Designing a minibinder against a Mut7-C RNAse domain protein

The target is a Mut7-C RNAse domain-containing protein from Methanomicrobiales, possibly a single domain of it. Its binding site combines a largely hydrophobic helical surface with neighboring strands and loops.

Target sequence: MPGSGTQSGGSAPPGKPGTNPGETRFIADRMLGTLTRYLRFMGYDTTSANGLDEGNKKEDTLLLDMAMQEHRLLLTRDAELARRGRVHAVYVMSEDVMEQVQQLIDAGLIMRRVTLSRCSLCNAVLREANTCEIGGADYAPKDWRNLHFFWCENCQKLYWNGSHGKQLEERILGNHEEQ

Starting binder, 77 residues: SILVAPAKKYIDNANEKSKKKLIKFIKEQIKVYEAAGSSLSEGIAARLELTLLQVFFMNEKQLKDFLKFVYERYARQ

Predicted starting complex, target first:
């Protein structure tokens, strides 16, 4: 292996995190359903422990096995399970979802971002919605201008987003001048 | 819009406490719409969850600008 030893694989460069937060994938226990949806809204591939029997000690081992096999970080409210998982698990300390999100940000595991790349309900990758899908969703906004629409094929559910703060105001004001 | 009254409260006294009150209000509305169980209410709840994350990530200037737009557009005389 010519020259490979000169890269010094034993130390991280200054300013580089130990992980790449935009690429982290998660598996969350059933008690973290709201956090799961929010992580998906933040663009993270996050699976859930839904469907596993509650209270079964074998459930903990199954979760750890799934996390390791799928190369996911296990998120859990169970401190013993988190300790068993070592580097493969994180103990989520708060019951408040926004504090849970902040804990993960502070730990360098996720980035402060919102992106409509994944369905909050099922984790499927979203695609751009078509006009029939937008028009058929009774919860969709009537004014489509300056919005981008996305569709979950699995859940048959519409998502959309636009700018926020100053950018949103500027785009909306410019589009409503003719009204 | 259900955000009109809380938007005014934030705009009138923008600080950490008023941001926490806004966040609490949005969380409460999410629970209400999730409990209703219709396709319409579920769509609204998901939109509110997305808004909650956006509000949480906004700094004071961004949030004030956003809420002024909401208030001015929806708080008609």
């Amino acid at each position: 292996m010519p020259g490979s030893g000169t890269q010094s694989g034993g130390s991280a460069p200054p300013g580089k995190p130990g992980t790449n937060p935009g690429e982290t994938r998660f598996i969350a226990d059933r008690m973290l359903g709201t956090l799961t949806r929010y992580l998906r809204f933040m663009g993270y591939d996050t699976t859930s422990a839904n469907g596993l029997d509650e209270g079964n000690k074998k459930e903990d081992t199954l979760l750890l096995d799934m996390a390791m096999q799928e190369h996911r970080l296990l998120l859990t409210r169970d401190a013993e399970l988190a300790r068993r998982g070592r580097v493969h698990a994180v103990y989520v300390m708060s019951e408040d979802v926004m504090e849970q999100v902040q804990q993960l940000i502070d730990a360098g595991l996720i980035m402060r971002r919102v992106t409509l790349s994944r369905c909050s309900l099922c984790n499927a990758v979203l695609r751009e919605a078509n006009t029939c899908e937008i028009g058929g969703a009774d919860y969709a906004p009537k004014d489509w201008r300056n919005l981008h629409f996305f569709w979950c094929e699995n859940c048959q559910k519409l998502y959309w987003n636009g700018s926020h703060g100053k950018q949103l105001e500027e785009r909306i004001l410019g589009n409503h001048e003719e009204q | 819009s259900i955000l009109v009254a809380p938007a005014k409260k934030y705009i009138d006294n923008a600080n950490e406490k008023s941001k926490k009150k806004l966040i609490k209000f949005i969380k409460e509305q999410i629970k209400v719409y999730e409990a209703a169980g219709s396709s319409l209410s579920e769509g609204i709840a998901a939109r509110l969850e997305l808004t909650l994350l956006q509000v949480f990530f906004m700094n004071e200037k961004q949030l004030k600008d956003f809420l002024k737009f909401v208030y001015e557009r929806y708080a008609r005389q």

On the target, the helical surface includes R37, Y38, F41, M42 and M98, while the strands contribute K157, W160 and N161. The binder lays helix 3 across this site, with further contacts from helices 2 and 4. Every structure and every effect on binding described here is computed rather than measured. Each round alters the running best, initially the starting binder, and is compared with it.

1. With F56->Q in binder helix 3, predicted affinity decreases sharply. The phenylalanine rests against target M98, a natural pairing of aromatic ring and methionine, whereas the glutamine variant cannot be placed reliably. Losing that nonpolar contact is a plausible cause, and the starting binder stays.

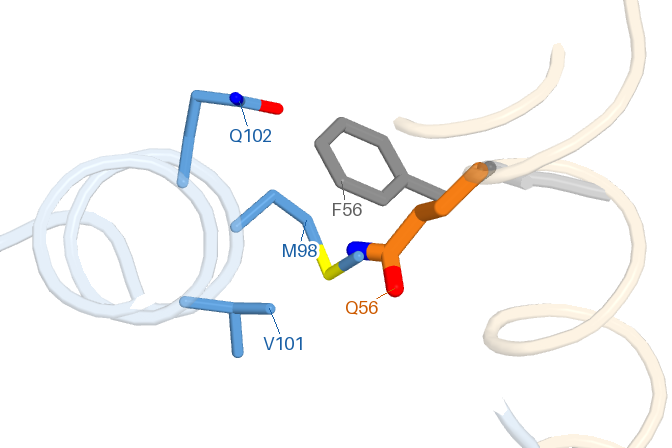
F56->Q overlaid on the earlier pose near target M98, V101 and Q102, with the old side chain gray, the new one orange and target residues blue. Throughout, dashed lines are the polar contacts of just the one model drawn; only those that persist from model to model count as bonds in the text.

2. E49->L, also in helix 3, makes the modelled interaction much weaker. The glutamate forms a salt bridge with target R37 while lying against Y38 and F41. Leucine offers hydrocarbon but no charge, which probably explains why no dependable binding geometry emerges. The change is dropped.

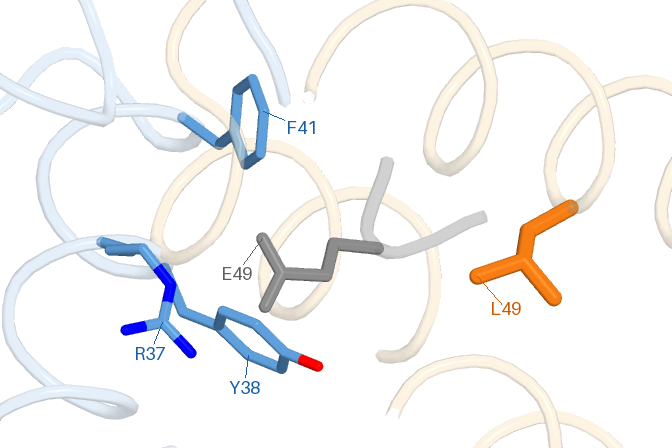
E49->L overlaid on the earlier pose, with target R37, Y38 and F41.

3. In helix 4, F66->Y leaves predicted affinity about the same. Phenylalanine contacts target L168; with tyrosine, the binder shifts and the ring has no consistent partner. That contact appears dispensable here, but the running best keeps F66.

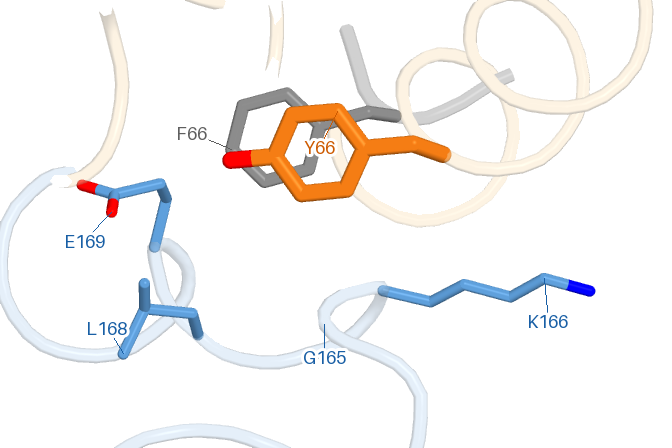
F66->Y beside target G165, K166, L168 and E169.

4. The predicted effect of L53->Y, in helix 3, is strongly negative. Leucine nestles among target Y38, F41 and M42, and the tyrosine variant has no reliable placement. A larger, rigid ring tipped with a hydroxyl probably fits this hydrophobic space poorly, so leucine stays.

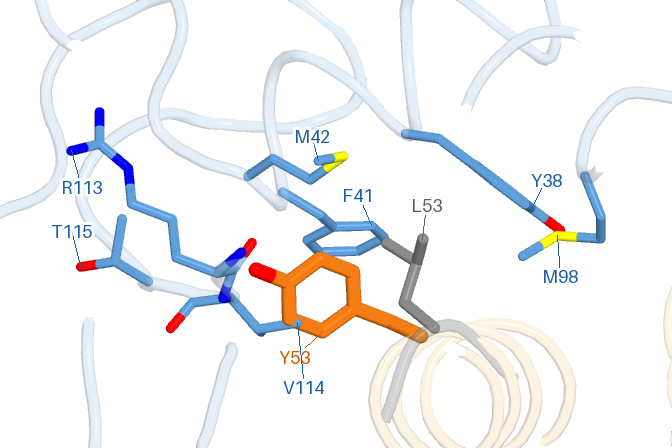
L53->Y overlaid on the earlier pose, among target Y38, F41, M42 and V114.

5. L40->E, early in helix 3, is predicted to be roughly neutral. Leucine lies against target loop residues D138 and Y139, while glutamate makes no lasting contact and the binder moves. An acid seems an unlikely partner for D138, yet losing the leucine contact has little apparent cost. The running best is unchanged.

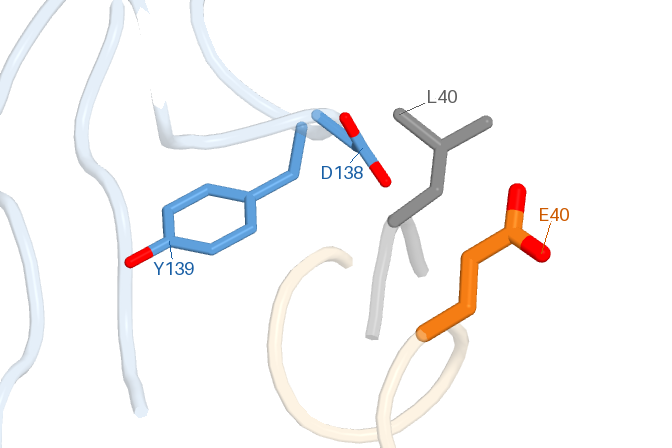
L40->E beside target D138 and Y139.

6. With L40->Y at the same position, predicted affinity increases. Tyrosine retains the contacts with target D138 and Y139, and its broad ring may cover this loop better than leucine does. The binder also shifts: its I44 reaches target Y139, its F69 meets target H164, and its R73 hydrogen-bonds to the backbone of target D143. The benefit may therefore be spread across the interface. This variant becomes the running best.

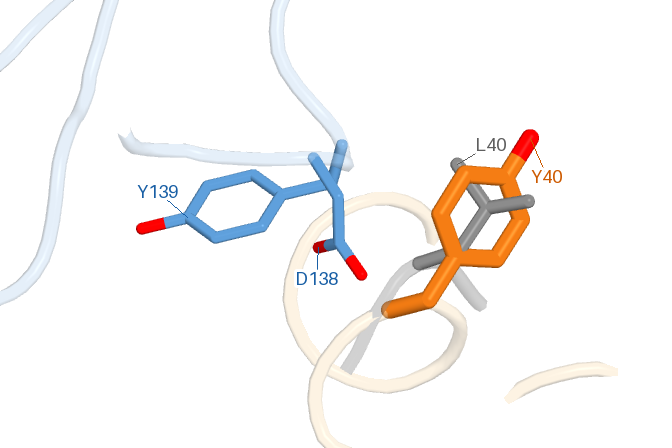
L40->Y beside target D138 and Y139.

7. R73->K in helix 4 leaves the modelled interaction about as strong as before. Arginine hydrogen-bonds to the backbone of target D143 and R145, forms a salt bridge with D143 and leans on L147. Lysine only grazes D143 and R145 in a shifted pose. The contacts do not explain this tolerance, though the retained positive charge might. R73 stays.

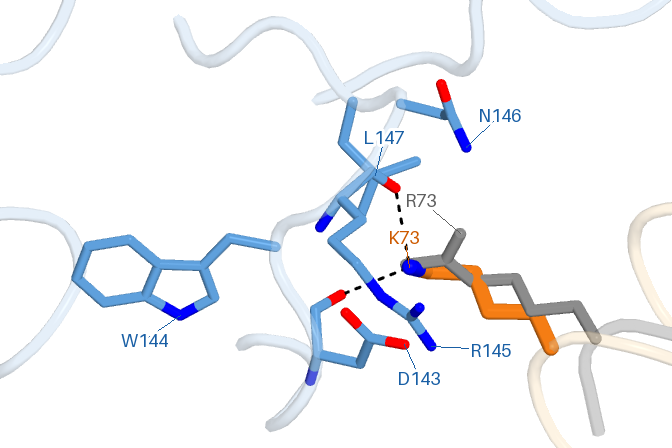
R73->K beside the target loop from D143 to L147.

8. F57->P, at the end of helix 3, is expected to hurt binding severely. The phenylalanine sits among target M42, V101, I105, R112, R113 and V114, and its backbone hydrogen-bonds to R112. Proline lacks the bulk to fill that pocket and may distort the helix. The variant finds no convincing placement and is discarded.

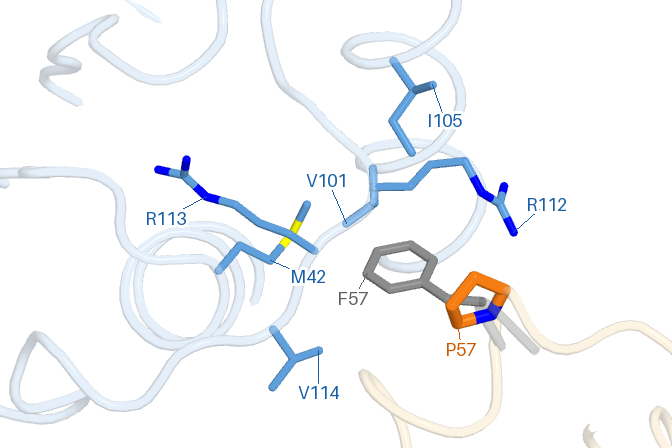
F57->P overlaid on the earlier pose, with target M42, V101, I105 and R112 to V114.

9. For E49->K in helix 3, the predicted effect is large and negative. Glutamate pairs with target R37 and touches Y38; lysine would bring like charges together, and its complex cannot be modelled with confidence. Taken with the leucine result, this suggests that the negative charge itself matters. E49 is retained.

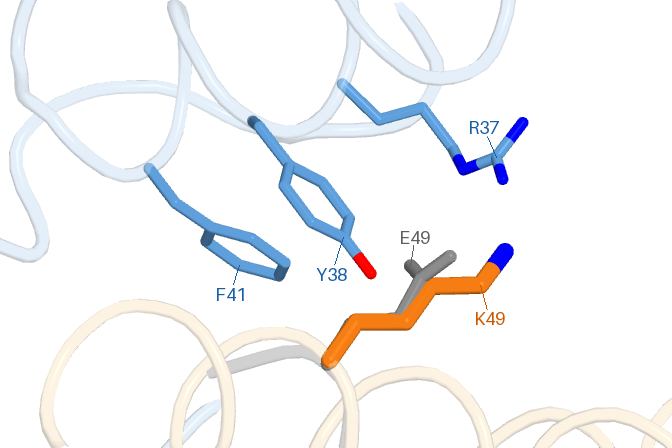
E49->K overlaid on the earlier pose, with target R37, Y38 and F41.

10. After L53->R in helix 3, the modelled interaction gets far weaker. In the running best, leucine is surrounded by target Y38, F41, M42 and V114. The arginine variant has no trustworthy pose, presumably because a long, charged side chain is costly to bury there. As with tyrosine, a larger and more polar residue fails to displace leucine.

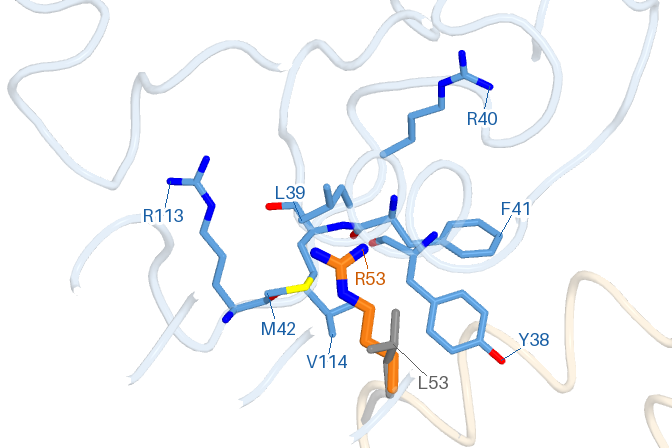
L53->R overlaid on the earlier pose, among target Y38, F41, M42 and V114.

11. Next door, L52->K decreases predicted affinity. Leucine contacts target Y38, and lysine keeps that contact, adds a hydrogen bond to it and reaches M98. However, the binder shifts. Its E49 gains a hydrogen bond to target Y38, but its K27 and E34 lose their salt bridges to target D96 and R37, and its F69 leaves target H164. The rearrangement as a whole may outweigh the local gains, and L52 stays.

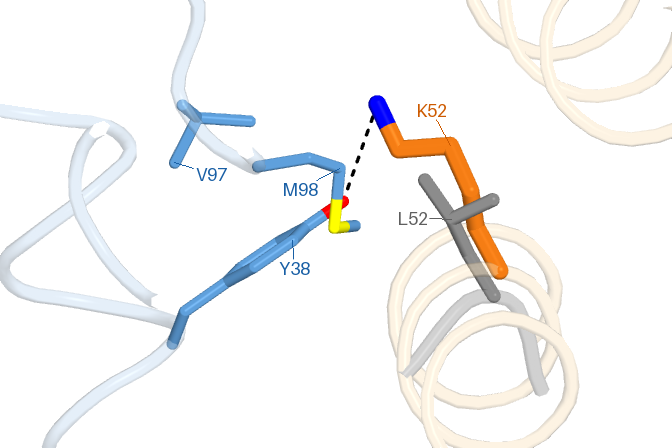
L52->K beside target Y38, V97 and M98.

12. F57->E in helix 3 brings a steep decrease in predicted affinity. A carboxylate replaces the ring held among target M42, V101, I105 and V114, and the binder's position becomes uncertain. Glutamate suits a helix far better than proline, so their shared outcome points to lost hydrophobic filling. The running best keeps F57.

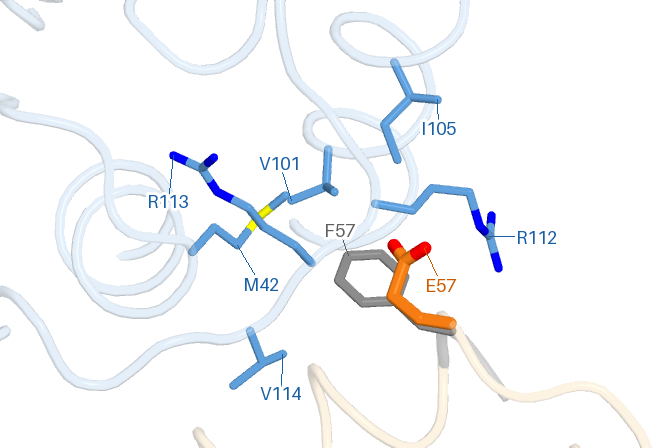
F57->E overlaid on the earlier pose, with target M42, V101, I105 and R112 to V114.

13. In helix 2, E34->D is expected to make little difference to binding. Glutamate forms a salt bridge with target R37, while the shorter aspartate holds no steady contact. This bridge seems much less important than the one binder E49 makes to the same arginine. The change is not carried forward.

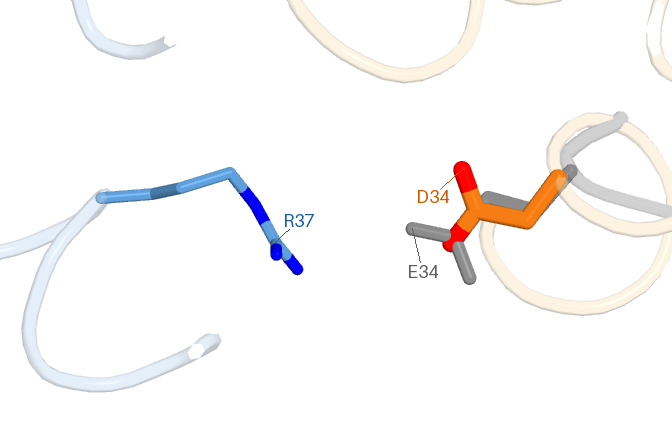
E34->D beside target R37.

14. With F69->E in helix 4, the modelled interaction gets stronger. Both side chains lie against target H164, whose polar ring may suit a carboxylate better. Elsewhere, binder E49 adds contact with target R37, binder Q54 and M58 meet target L168, and binder L50 and Q54 lose touch with target V114. No single contact clearly explains the gain. E69 joins Y40 in the running best.

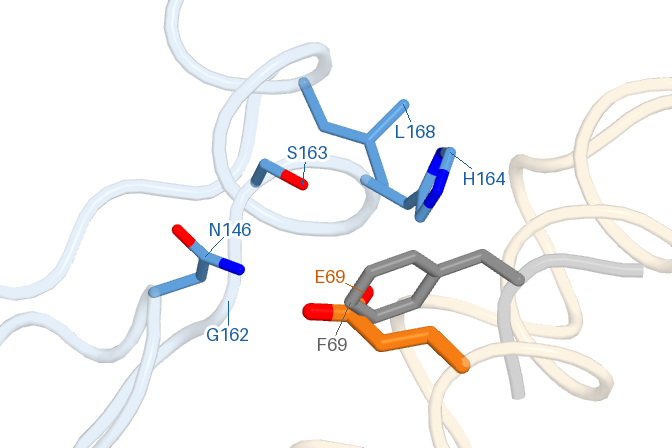
F69->E near target N146, G162, S163, H164 and L168.

15. R73->N in helix 4 has a negative predicted effect. Asparagine keeps none of arginine's contacts with target D143, R145 and L147. Binder I44 and Y74 also part from target Y139 and P141, respectively, although binder L52 gains target M98. Since lysine was tolerated earlier, length, positive charge or both probably matter here. Arginine remains.

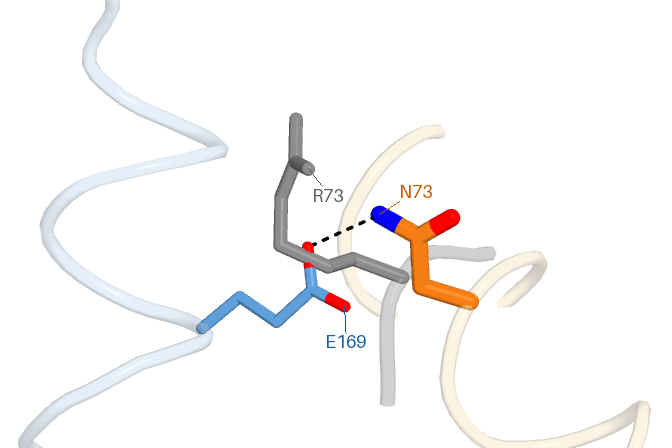
R73->N with the old binder overlaid on the new pose, showing target E169.

16. F56->Q in helix 3, now made alongside Y40 and E69, increases predicted affinity. Glutamine preserves the phenylalanine's contact with target M98 and adds a hydrogen bond to Y38. Binder E69 gains contact with target G162 and hydrogen bonds to the backbone of S163 and H164, while binder K27 and E34 lose their salt bridges. The contrast with round 1 shows that context matters. Perhaps the intervening changes secure the binder enough for glutamine's hydrogen bond to pay off, though their separate roles are untested. This variant becomes the running best.

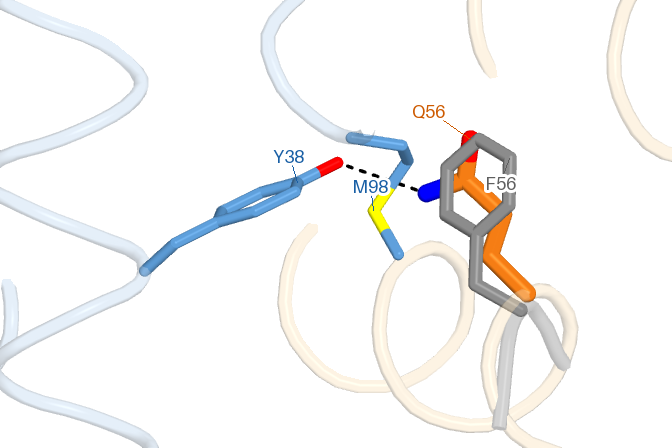
F56->Q beside target Y38 and M98.

17. S39->E, near the start of helix 3, has essentially no predicted effect. Serine hydrogen-bonds to target K157 through both backbone and side chain, whereas glutamate only brushes Y139, Q156 and K157. Binder E42 also loses contact with target L121. The contacts leave the neutral outcome unexplained, and S39 stays.

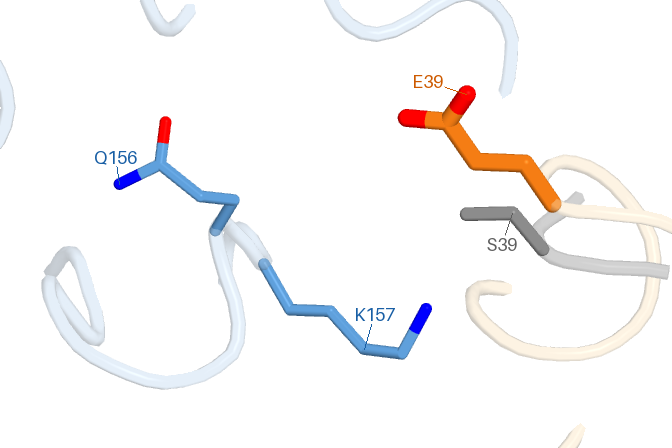
S39->E beside target Q156 and K157.

The best design overall carries L40->Y/F56->Q/F69->E. Its predicted affinity is far higher than that of the starting binder, and its interface is modelled with confidence.

Final sequence: SILVAPAKKYIDNANEKSKKKLIKFIKEQIKVYEAAGSSYSEGIAARLELTLLQVQFMNEKQLKDFLKEVYERYARQ

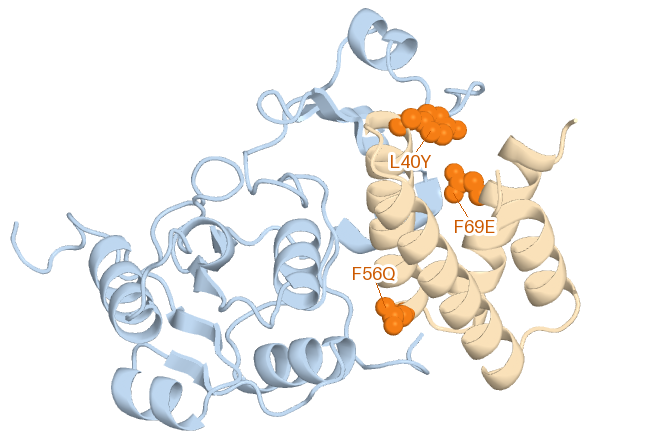
The final complex, with the target pale blue, the binder pale orange and the side chains of L40->Y/F56->Q/F69->E as orange spheres.

The predictions favor a binder anchored through helix 3. They call for a compact hydrophobe, L53, against target Y38, F41 and V114; an aromatic ring, F57, among target M42, V101 and V114; and an acid, E49, paired with target R37.

Around that core, they favor tyrosine at binder position 40 against target D138 and Y139, glutamate at 69 beside target S163 and H164, and a long, positive side chain at 73 facing the target's D143 loop. Glutamine at 56 is favored with Y40 and E69 present, but strongly disfavored in the starting binder. Binder positions 34, 39 and 66 tolerate the substitutions tried.

The binder changes expected to hurt are removing or reversing the charge at 49, introducing lysine at 52, putting a larger, more polar residue at 53, replacing the ring at 57 with proline or an acid, and shortening 73 to a neutral amide.